# Fitting a nanobody to a cystatin helix and strand

How does a binder grip a surface where charged and nonpolar groups lie side by side? On this cystatin domain-containing protein from Guillardia theta, a helix and a neighboring strand mix lysines and glutamates with proline, leucine and aromatic rings. A nanobody must cover the nonpolar parts without stranding charges away from water.

Target sequence: MMTGGAGAEQNVTAEEKSIVEKVWPEVLKQRQKEYVSYEPKTFKAQVVAGMNYFVKVMAKTASGEECFVLKIYKPLPHMGSDLQLSGIKESSASDAIEHF

Starting nanobody: EVQLVESGGGLVQAGGSLRLSCAASGFTVSDYVMYWYRQAPGKEREWVAAISTDGSIYYADSVKGRFTISRDNSKNTVYLQMNSLKPEDTAVYYCNVWLLSLEEAQTRYWGQGTQVTVSS

Predicted complex (target, then binder):
Amino acid sequence: MMTGGAGAEQNVTAEEKSIVEKVWPEVLKQRQKEYVSYEPKTFKAQVVAGMNYFVKVMAKTASGEECFVLKIYKPLPHMGSDLQLSGIKESSASDAIEHF
Amino acid sequence: EVQLVESGGGLVQAGGSLRLSCAASGFTVSDYVMYWYRQAPGKEREWVAAISTDGSIYYADSVKGRFTISRDNSKNTVYLQMNSLKPEDTAVYYCNVWLLSLEEAQTRYWGQGTQVTVSS
Repeated sequence: MMTGGAGAEQNVTAEEKSIVEKVWPEVLKQRQKEYVSYEPKTFKAQVVAGMNYFVKVMAKTASGEECFVLKIYKPLPHMGSDLQLSGIKESSASDAIEHF
Repeated sequence: EVQLVESGGGLVQAGGSLRLSCAASGFTVSDYVMYWYRQAPGKEREWVAAISTDGSIYYADSVKGRFTISRDNSKNTVYLQMNSLKPEDTAVYYCNVWLLSLEEAQTRYWGQGTQVTVSS
């Protein structure tokens, strides 16, 4: 039985906040818009060769609010150090995080 | 108090170079992603470059290969070295940073800007 998608959705900690902060320049580049604020809210983690983080972010523009999920790959320490923004999916505050 | 002060702008001929500085106070630049933006007359501010806490560097396509962002942690300062300048690079250049607000949201702080004018 599925309950809001696979795995546990958790509130972000300092680690996920730091991960989002580090890739935020790439989010801005891909979305081609300016935000007045953003707040990582919740996440899911998926073990791969490293880790995929799916982080739900609430963000505000001058004209309104947006919600999206960032997919961020963190390689194993000895494989490299570069976080990679693998994807962005539109979402809402009430939607569960799903892997993608 | 958070403060960002840009300097180093000026008038330069096309093909020339300038180095901009962003002196920060009220926070440590190495703890945050630091950004350069610019705003040409009649246009919206546009992202130019960023340097992340782990040293990762990002550039807009329009400046890649010509501009270099760097930081000097001992001076709490971020730099933008601009080479091969074009008239299209004419703008007010701003640095900025996202800091955590009391409401737990990342909120953006801007400097006052420094004017760069590239003559043809």

All structures and binding outcomes here are computational estimates, and none has been measured. Numbering runs sequentially along each chain, not by an antibody scheme. Each substitution is made in the nanobody's parent sequence, the best design so far.

## D54E and E104Y

What happens when CDR2 gains a longer acid and CDR3 trades an acid for a ring?

Prediction: Binding is much weaker. Binder Asp54 only grazes target Lys22, and binder Glu104 lies loosely beside target Lys17 and Glu39. The variant has no reliable pose, and these faint contacts do not explain why.

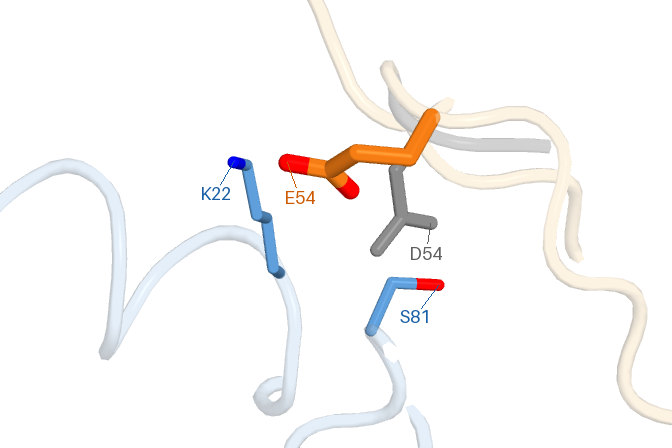
D54E near target Lys22 and Ser81, overlaid on the parent's pose, with the old side chain gray, the new one orange and target residues blue. These views use one predicted model apiece and draw its polar contacts as dashes; the text follows the consensus of the predictions, so the two can differ.

## Y32W and S56E

How does a larger CDR1 ring fare alongside a new CDR2 charge?

Prediction: The pair strongly destabilizes the complex, leaving its arrangement uncertain. Binder Tyr32 and Ser56 just brush target Glu21 and Asp82, respectively. Glu56 might repel Asp82, though its effect is not isolated.

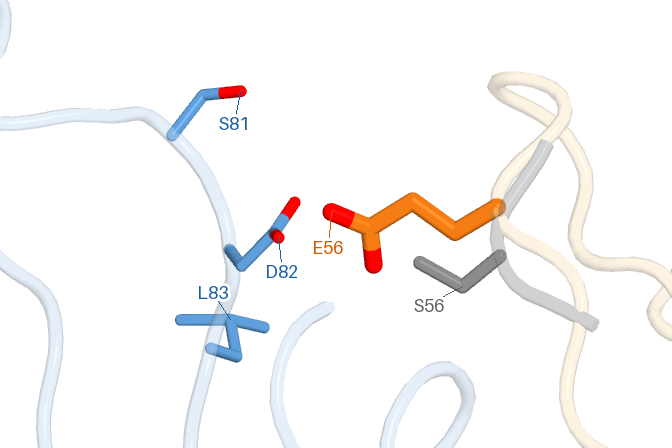
S56E near target Ser81, Asp82 and Leu83.

## D31Y

Can tyrosine replace an aspartate in CDR1?

Prediction: Binding becomes far weaker. Binder Asp31 hardly reaches target Glu21, so its contacts offer no explanation for the variant's lack of a dependable pose.

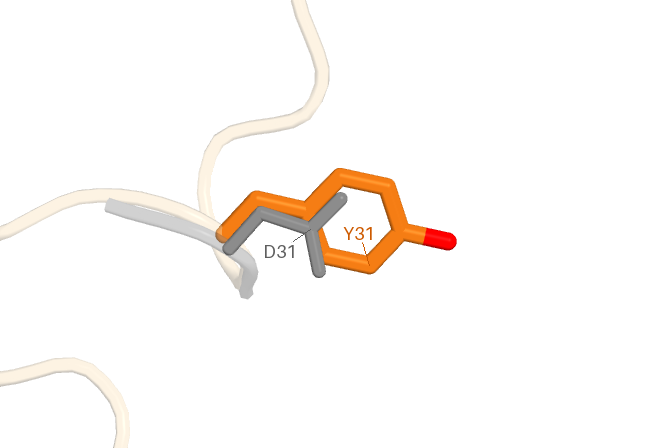
D31Y, with no target residue close enough to draw.

## V33H and Y58K

What do more polar side chains do in CDR1 and CDR2?

Prediction: Binding is weaker, with no trustworthy pose. In the parent, binder Val33 rests against target Glu21 and Pro25, while Tyr58 covers Pro25 and hydrogen-bonds to the target's Lys22 backbone. Histidine and lysine may be poorer partners for the nonpolar proline ring.

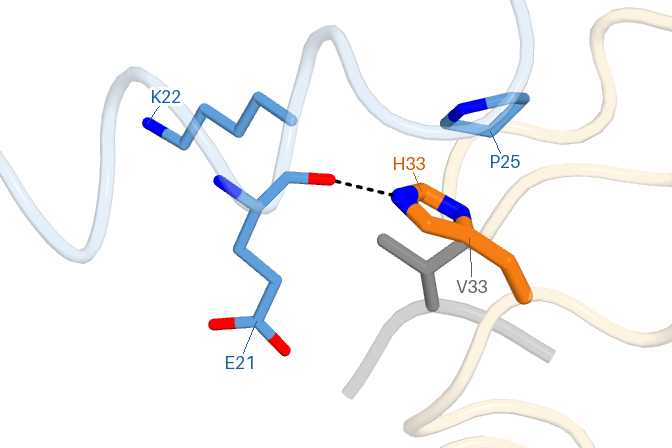
V33H beside target Glu21, Lys22 and Pro25.

## Y35F and R108F

Does phenylalanine suit these positions in CDR1 and CDR3?

Prediction: The complex is greatly destabilized and cannot be placed confidently. Binder Tyr35 lies against target Pro25 and Leu28, and binder Arg108 forms a salt bridge with target Glu34. The variant gives up both a hydroxyl and that charge pair, and their costs cannot be separated.

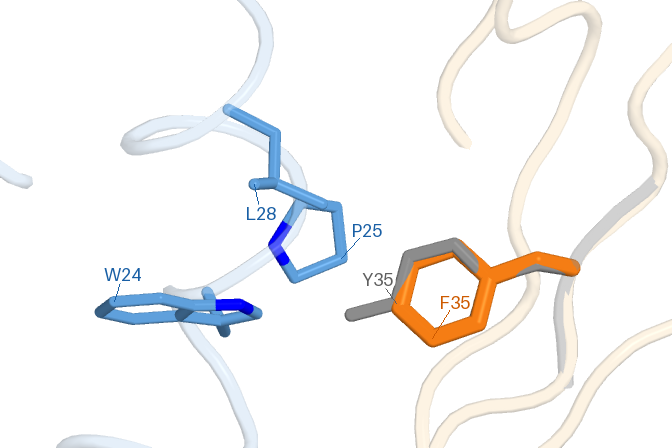
Y35F overlaid on the parent's pose near target Trp24, Pro25 and Leu28.

## Y58E and R108H

What follows from an acid in CDR2 and a histidine in CDR3?

Prediction: Much weaker binding follows, without a credible pose. Glutamate removes the binder ring that covers target Pro25, and the shorter, mostly neutral histidine is unlikely to keep arginine's salt bridge to target Glu34. Either could contribute.

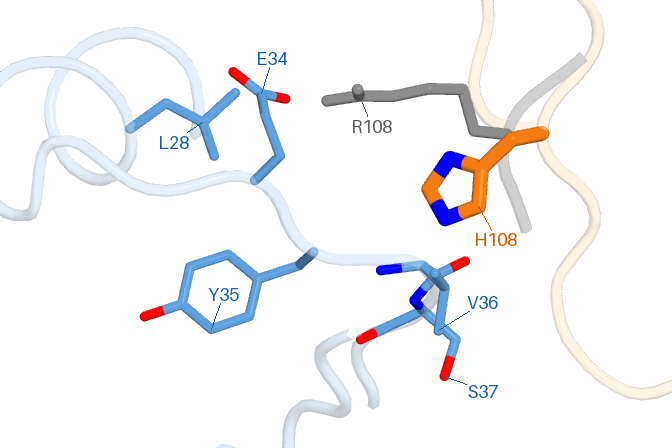
R108H overlaid on the parent's pose near target Glu34, Tyr35 and Val36.

## V33E and W98V

How do a charged CDR1 residue and a smaller CDR3 residue combine?

Prediction: Together they sharply destabilize the complex, and no clear pose emerges. Binder Trp98 spans target Trp24 and Tyr35 through Tyr38, an area valine probably cannot cover. Binder Glu33 would also bring negative charge near target Glu21.

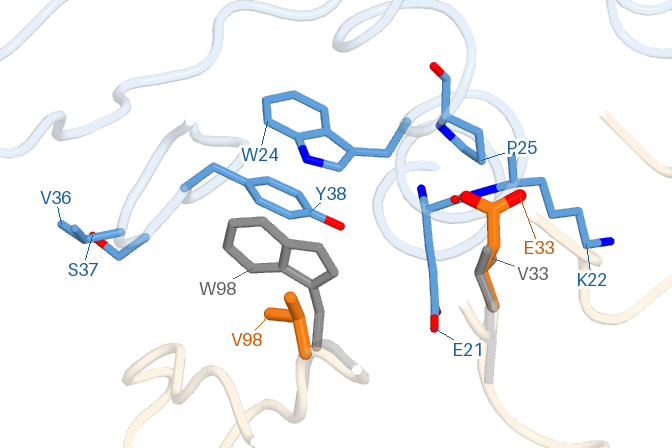
W98V and V33E overlaid on the parent's pose near target Glu21, Trp24, Pro25 and Tyr38.

## E104Y and A105Y

What do two adjacent tyrosines do for CDR3?

Prediction: Binding is far weaker, and the pose is unresolved. Binder Glu104 skims target Lys17 and Glu39, and Ala105 skims target Ser37 through Glu39. Both variants containing E104Y fare badly, which casts suspicion on it without isolating it.

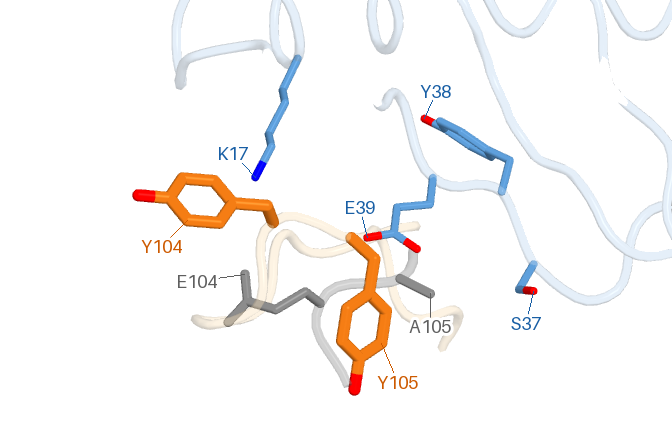
A105Y and E104Y near target Lys17, Ser37, Tyr38 and Glu39.

## Q106F

How does phenylalanine compare with glutamine in CDR3?

Prediction: Binding is much stronger. Binder Gln106 leans on target Tyr38 and shares a backbone hydrogen bond with it. Phe106 keeps both interactions and also reaches target Lys17, Glu21 and Pro40. The ring seems to fill the space between helix and strand, where even charged residues offer nonpolar carbon stems.

Elsewhere, binder Val33 gains a backbone hydrogen bond to target Glu21, and Ala105 settles against target Glu39. Q106F joins the parent sequence.

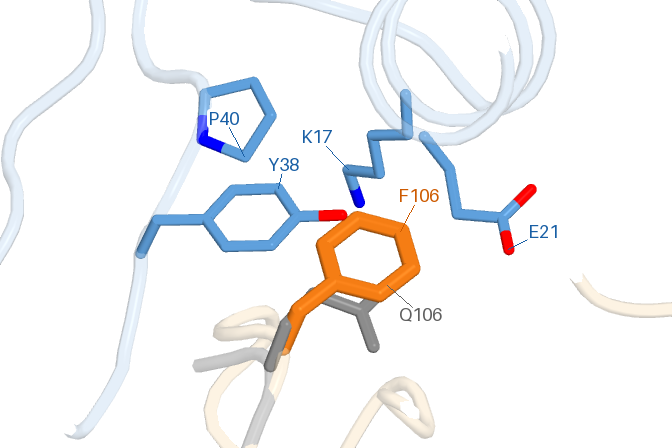
Q106F among target Lys17, Glu21, Tyr38 and Pro40.

## S52T

Does an extra methyl group matter in CDR2?

Prediction: Binding is essentially unchanged. Serine and threonine both make only glancing contact with target Lys22, so the methyl probably buries little. Ser52 stays.

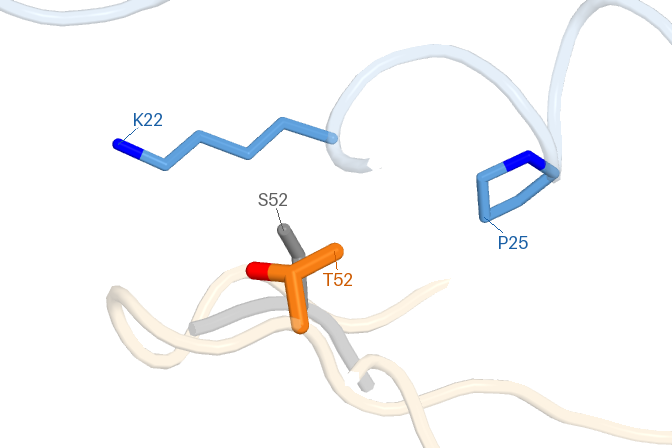
S52T near target Lys22 and Pro25.

## A105I

What does a branched side chain change in CDR3?

Prediction: Stability stays about the same. Binder Ile105 rests on target Glu39 just as alanine does, so the added bulk appears to fit without finding another partner. The parent keeps Ala105.

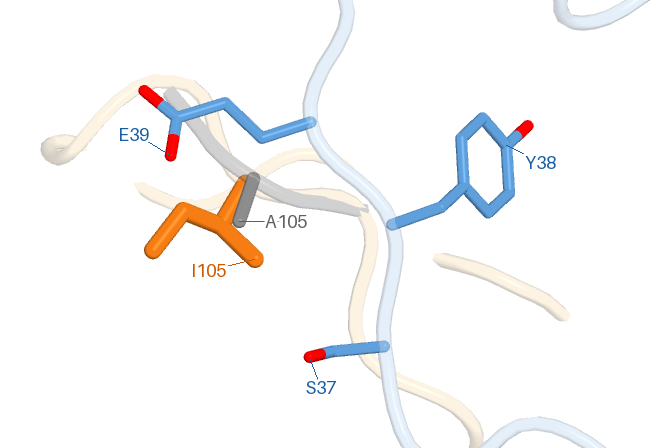
A105I beside target Ser37, Tyr38 and Glu39.

## Y32W

How does this CDR1 tryptophan behave without S56E?

Prediction: Binding shows little change. Binder Tyr32 now lies against target Glu21, whereas tryptophan only brushes it, and is not kept. This tolerance points toward S56E as the earlier pair's problem, although the parent has since changed.

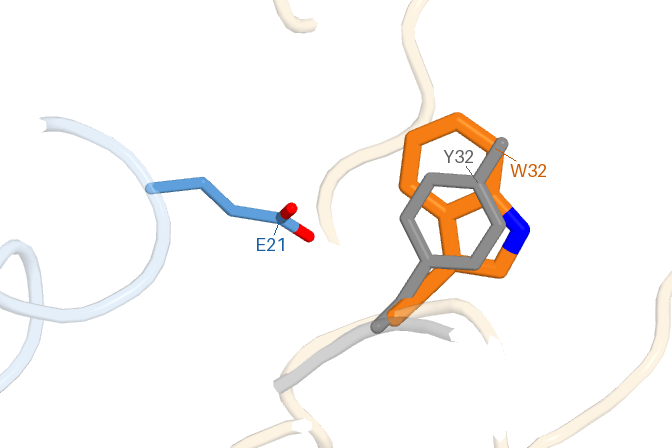
Y32W beside target Glu21.

## W98F and R108A

What happens when two large CDR3 side chains shrink?

Prediction: The substitutions stabilize the complex. Binder Phe98 keeps tryptophan's contacts with target Tyr35 and Tyr38 but loses those with Trp24, Val36 and Ser37. Binder Ala108 gives up the salt bridge to target Glu34, instead touching target Val36 and forming a backbone hydrogen bond with it.

In the binder's framework, Arg45 takes over the salt bridge and Trp47 reaches target Leu28, while Tyr37 loses a hydrogen bond to Glu34. Smaller side chains may let the nanobody seat more closely, but neither substitution can be credited alone. Both enter the parent sequence.

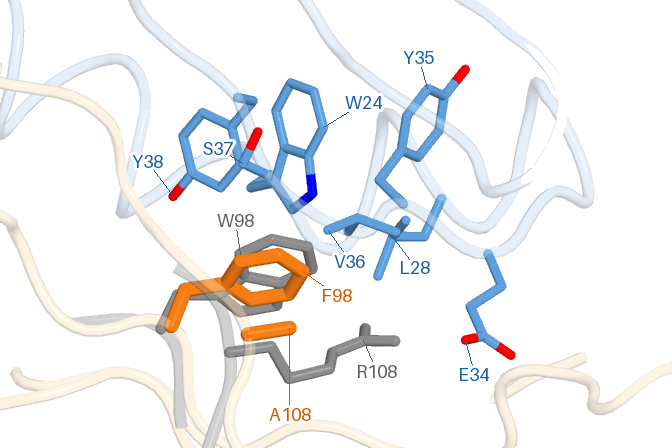
W98F and R108A near target Glu34, Tyr35, Val36 and Tyr38.

## Y58F and F106I

How does the nanobody respond to losing a CDR2 hydroxyl and a CDR3 ring?

Prediction: Binding is much weaker. Binder Tyr58 now touches target Pro25 and Glu26, but Phe58 retains only Pro25. Binder Ile106 preserves the backbone bond and the contacts with target Tyr38 and Pro40, yet misses Lys17 and Glu21. Hydrophobicity alone may be insufficient here, though the two losses are entangled.

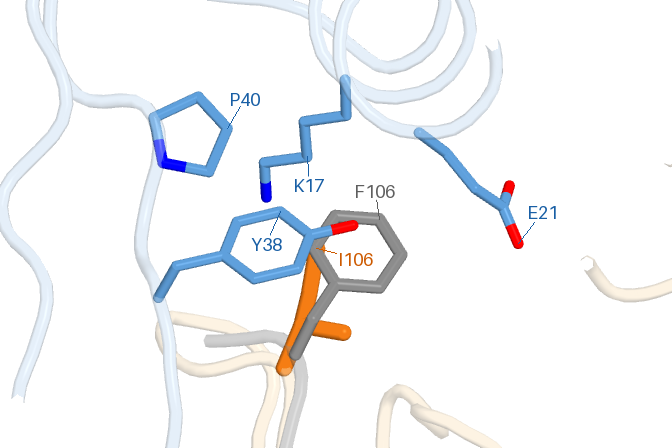
F106I among target Lys17, Glu21, Tyr38 and Pro40.

## Y58R and F106H

What about arginine and histidine at the same positions?

Prediction: The complex is destabilized. Binder Arg58 stays on target Pro25 and adds a salt bridge to Glu26. Binder His106 holds on to target Tyr38 but loses Lys17, Glu21 and Pro40. The new charge pair plausibly fails to offset that lost packing.

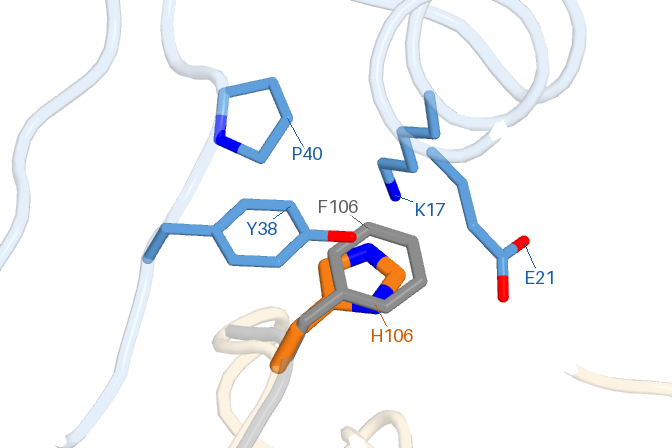
F106H among target Lys17, Glu21, Tyr38 and Pro40.

## F98M

Can a flexible side chain stand in for this CDR3 ring?

Prediction: Binding is about equal. Binder Met98 keeps target Tyr38 and trades target Tyr35 for Ser37, suggesting that a ring is not essential. The parent retains Phe98.

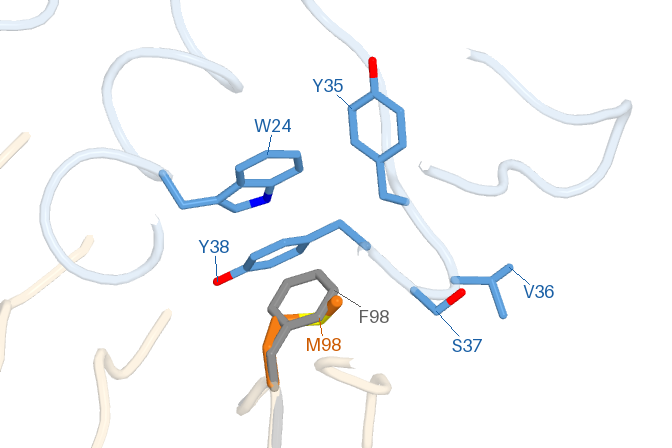
F98M near target Tyr35, Ser37 and Tyr38.

## What this target asks of a binder

The best design carries W98F, Q106F and R108A, and its predicted binding is much stronger than that of the starting nanobody.

Final sequence: EVQLVESGGGLVQAGGSLRLSCAASGFTVSDYVMYWYRQAPGKEREWVAAISTDGSIYYADSVKGRFTISRDNSKNTVYLQMNSLKPEDTAVYYCNVFLLSLEEAFTAYWGQGTQVTVSS

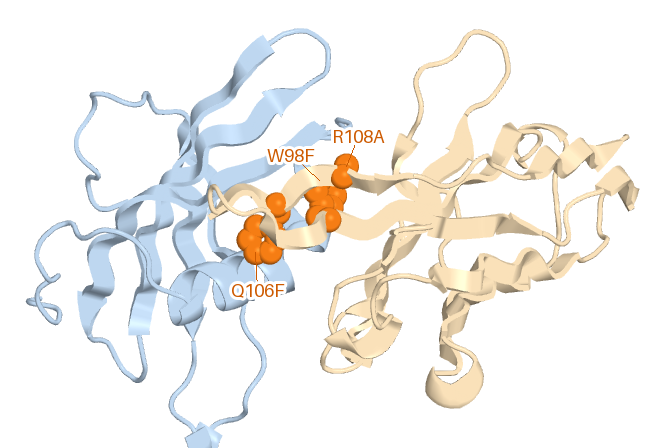
The final complex, with the target pale blue, the binder pale orange and the substituted side chains as orange spheres.

The predictions most clearly favor phenylalanine at binder position 106, spanning target Lys17, Glu21, Tyr38 and Pro40. They also favor phenylalanine or methionine at 98, against target Tyr38, together with a small alanine at 108. Backbone hydrogen bonds from 106 and 108 secure CDR3 to the target strand.

On the target helix, binder Val33, Tyr35, Trp47, Ala50 and Tyr58 supply nonpolar cover around Pro25 and Leu28. Binder Arg45, Asp61 and Glu104 pair with target Glu34, Lys29 and Lys17, respectively.

The predictions discourage D31Y and show no gain from the extra bulk tried at 32, 52 and 105. Less certainly, since these substitutions came in pairs, they argue against polar replacements at 33 and 58, an acid at 56, tyrosine at 104, and side chains at 106 that no longer reach the helix.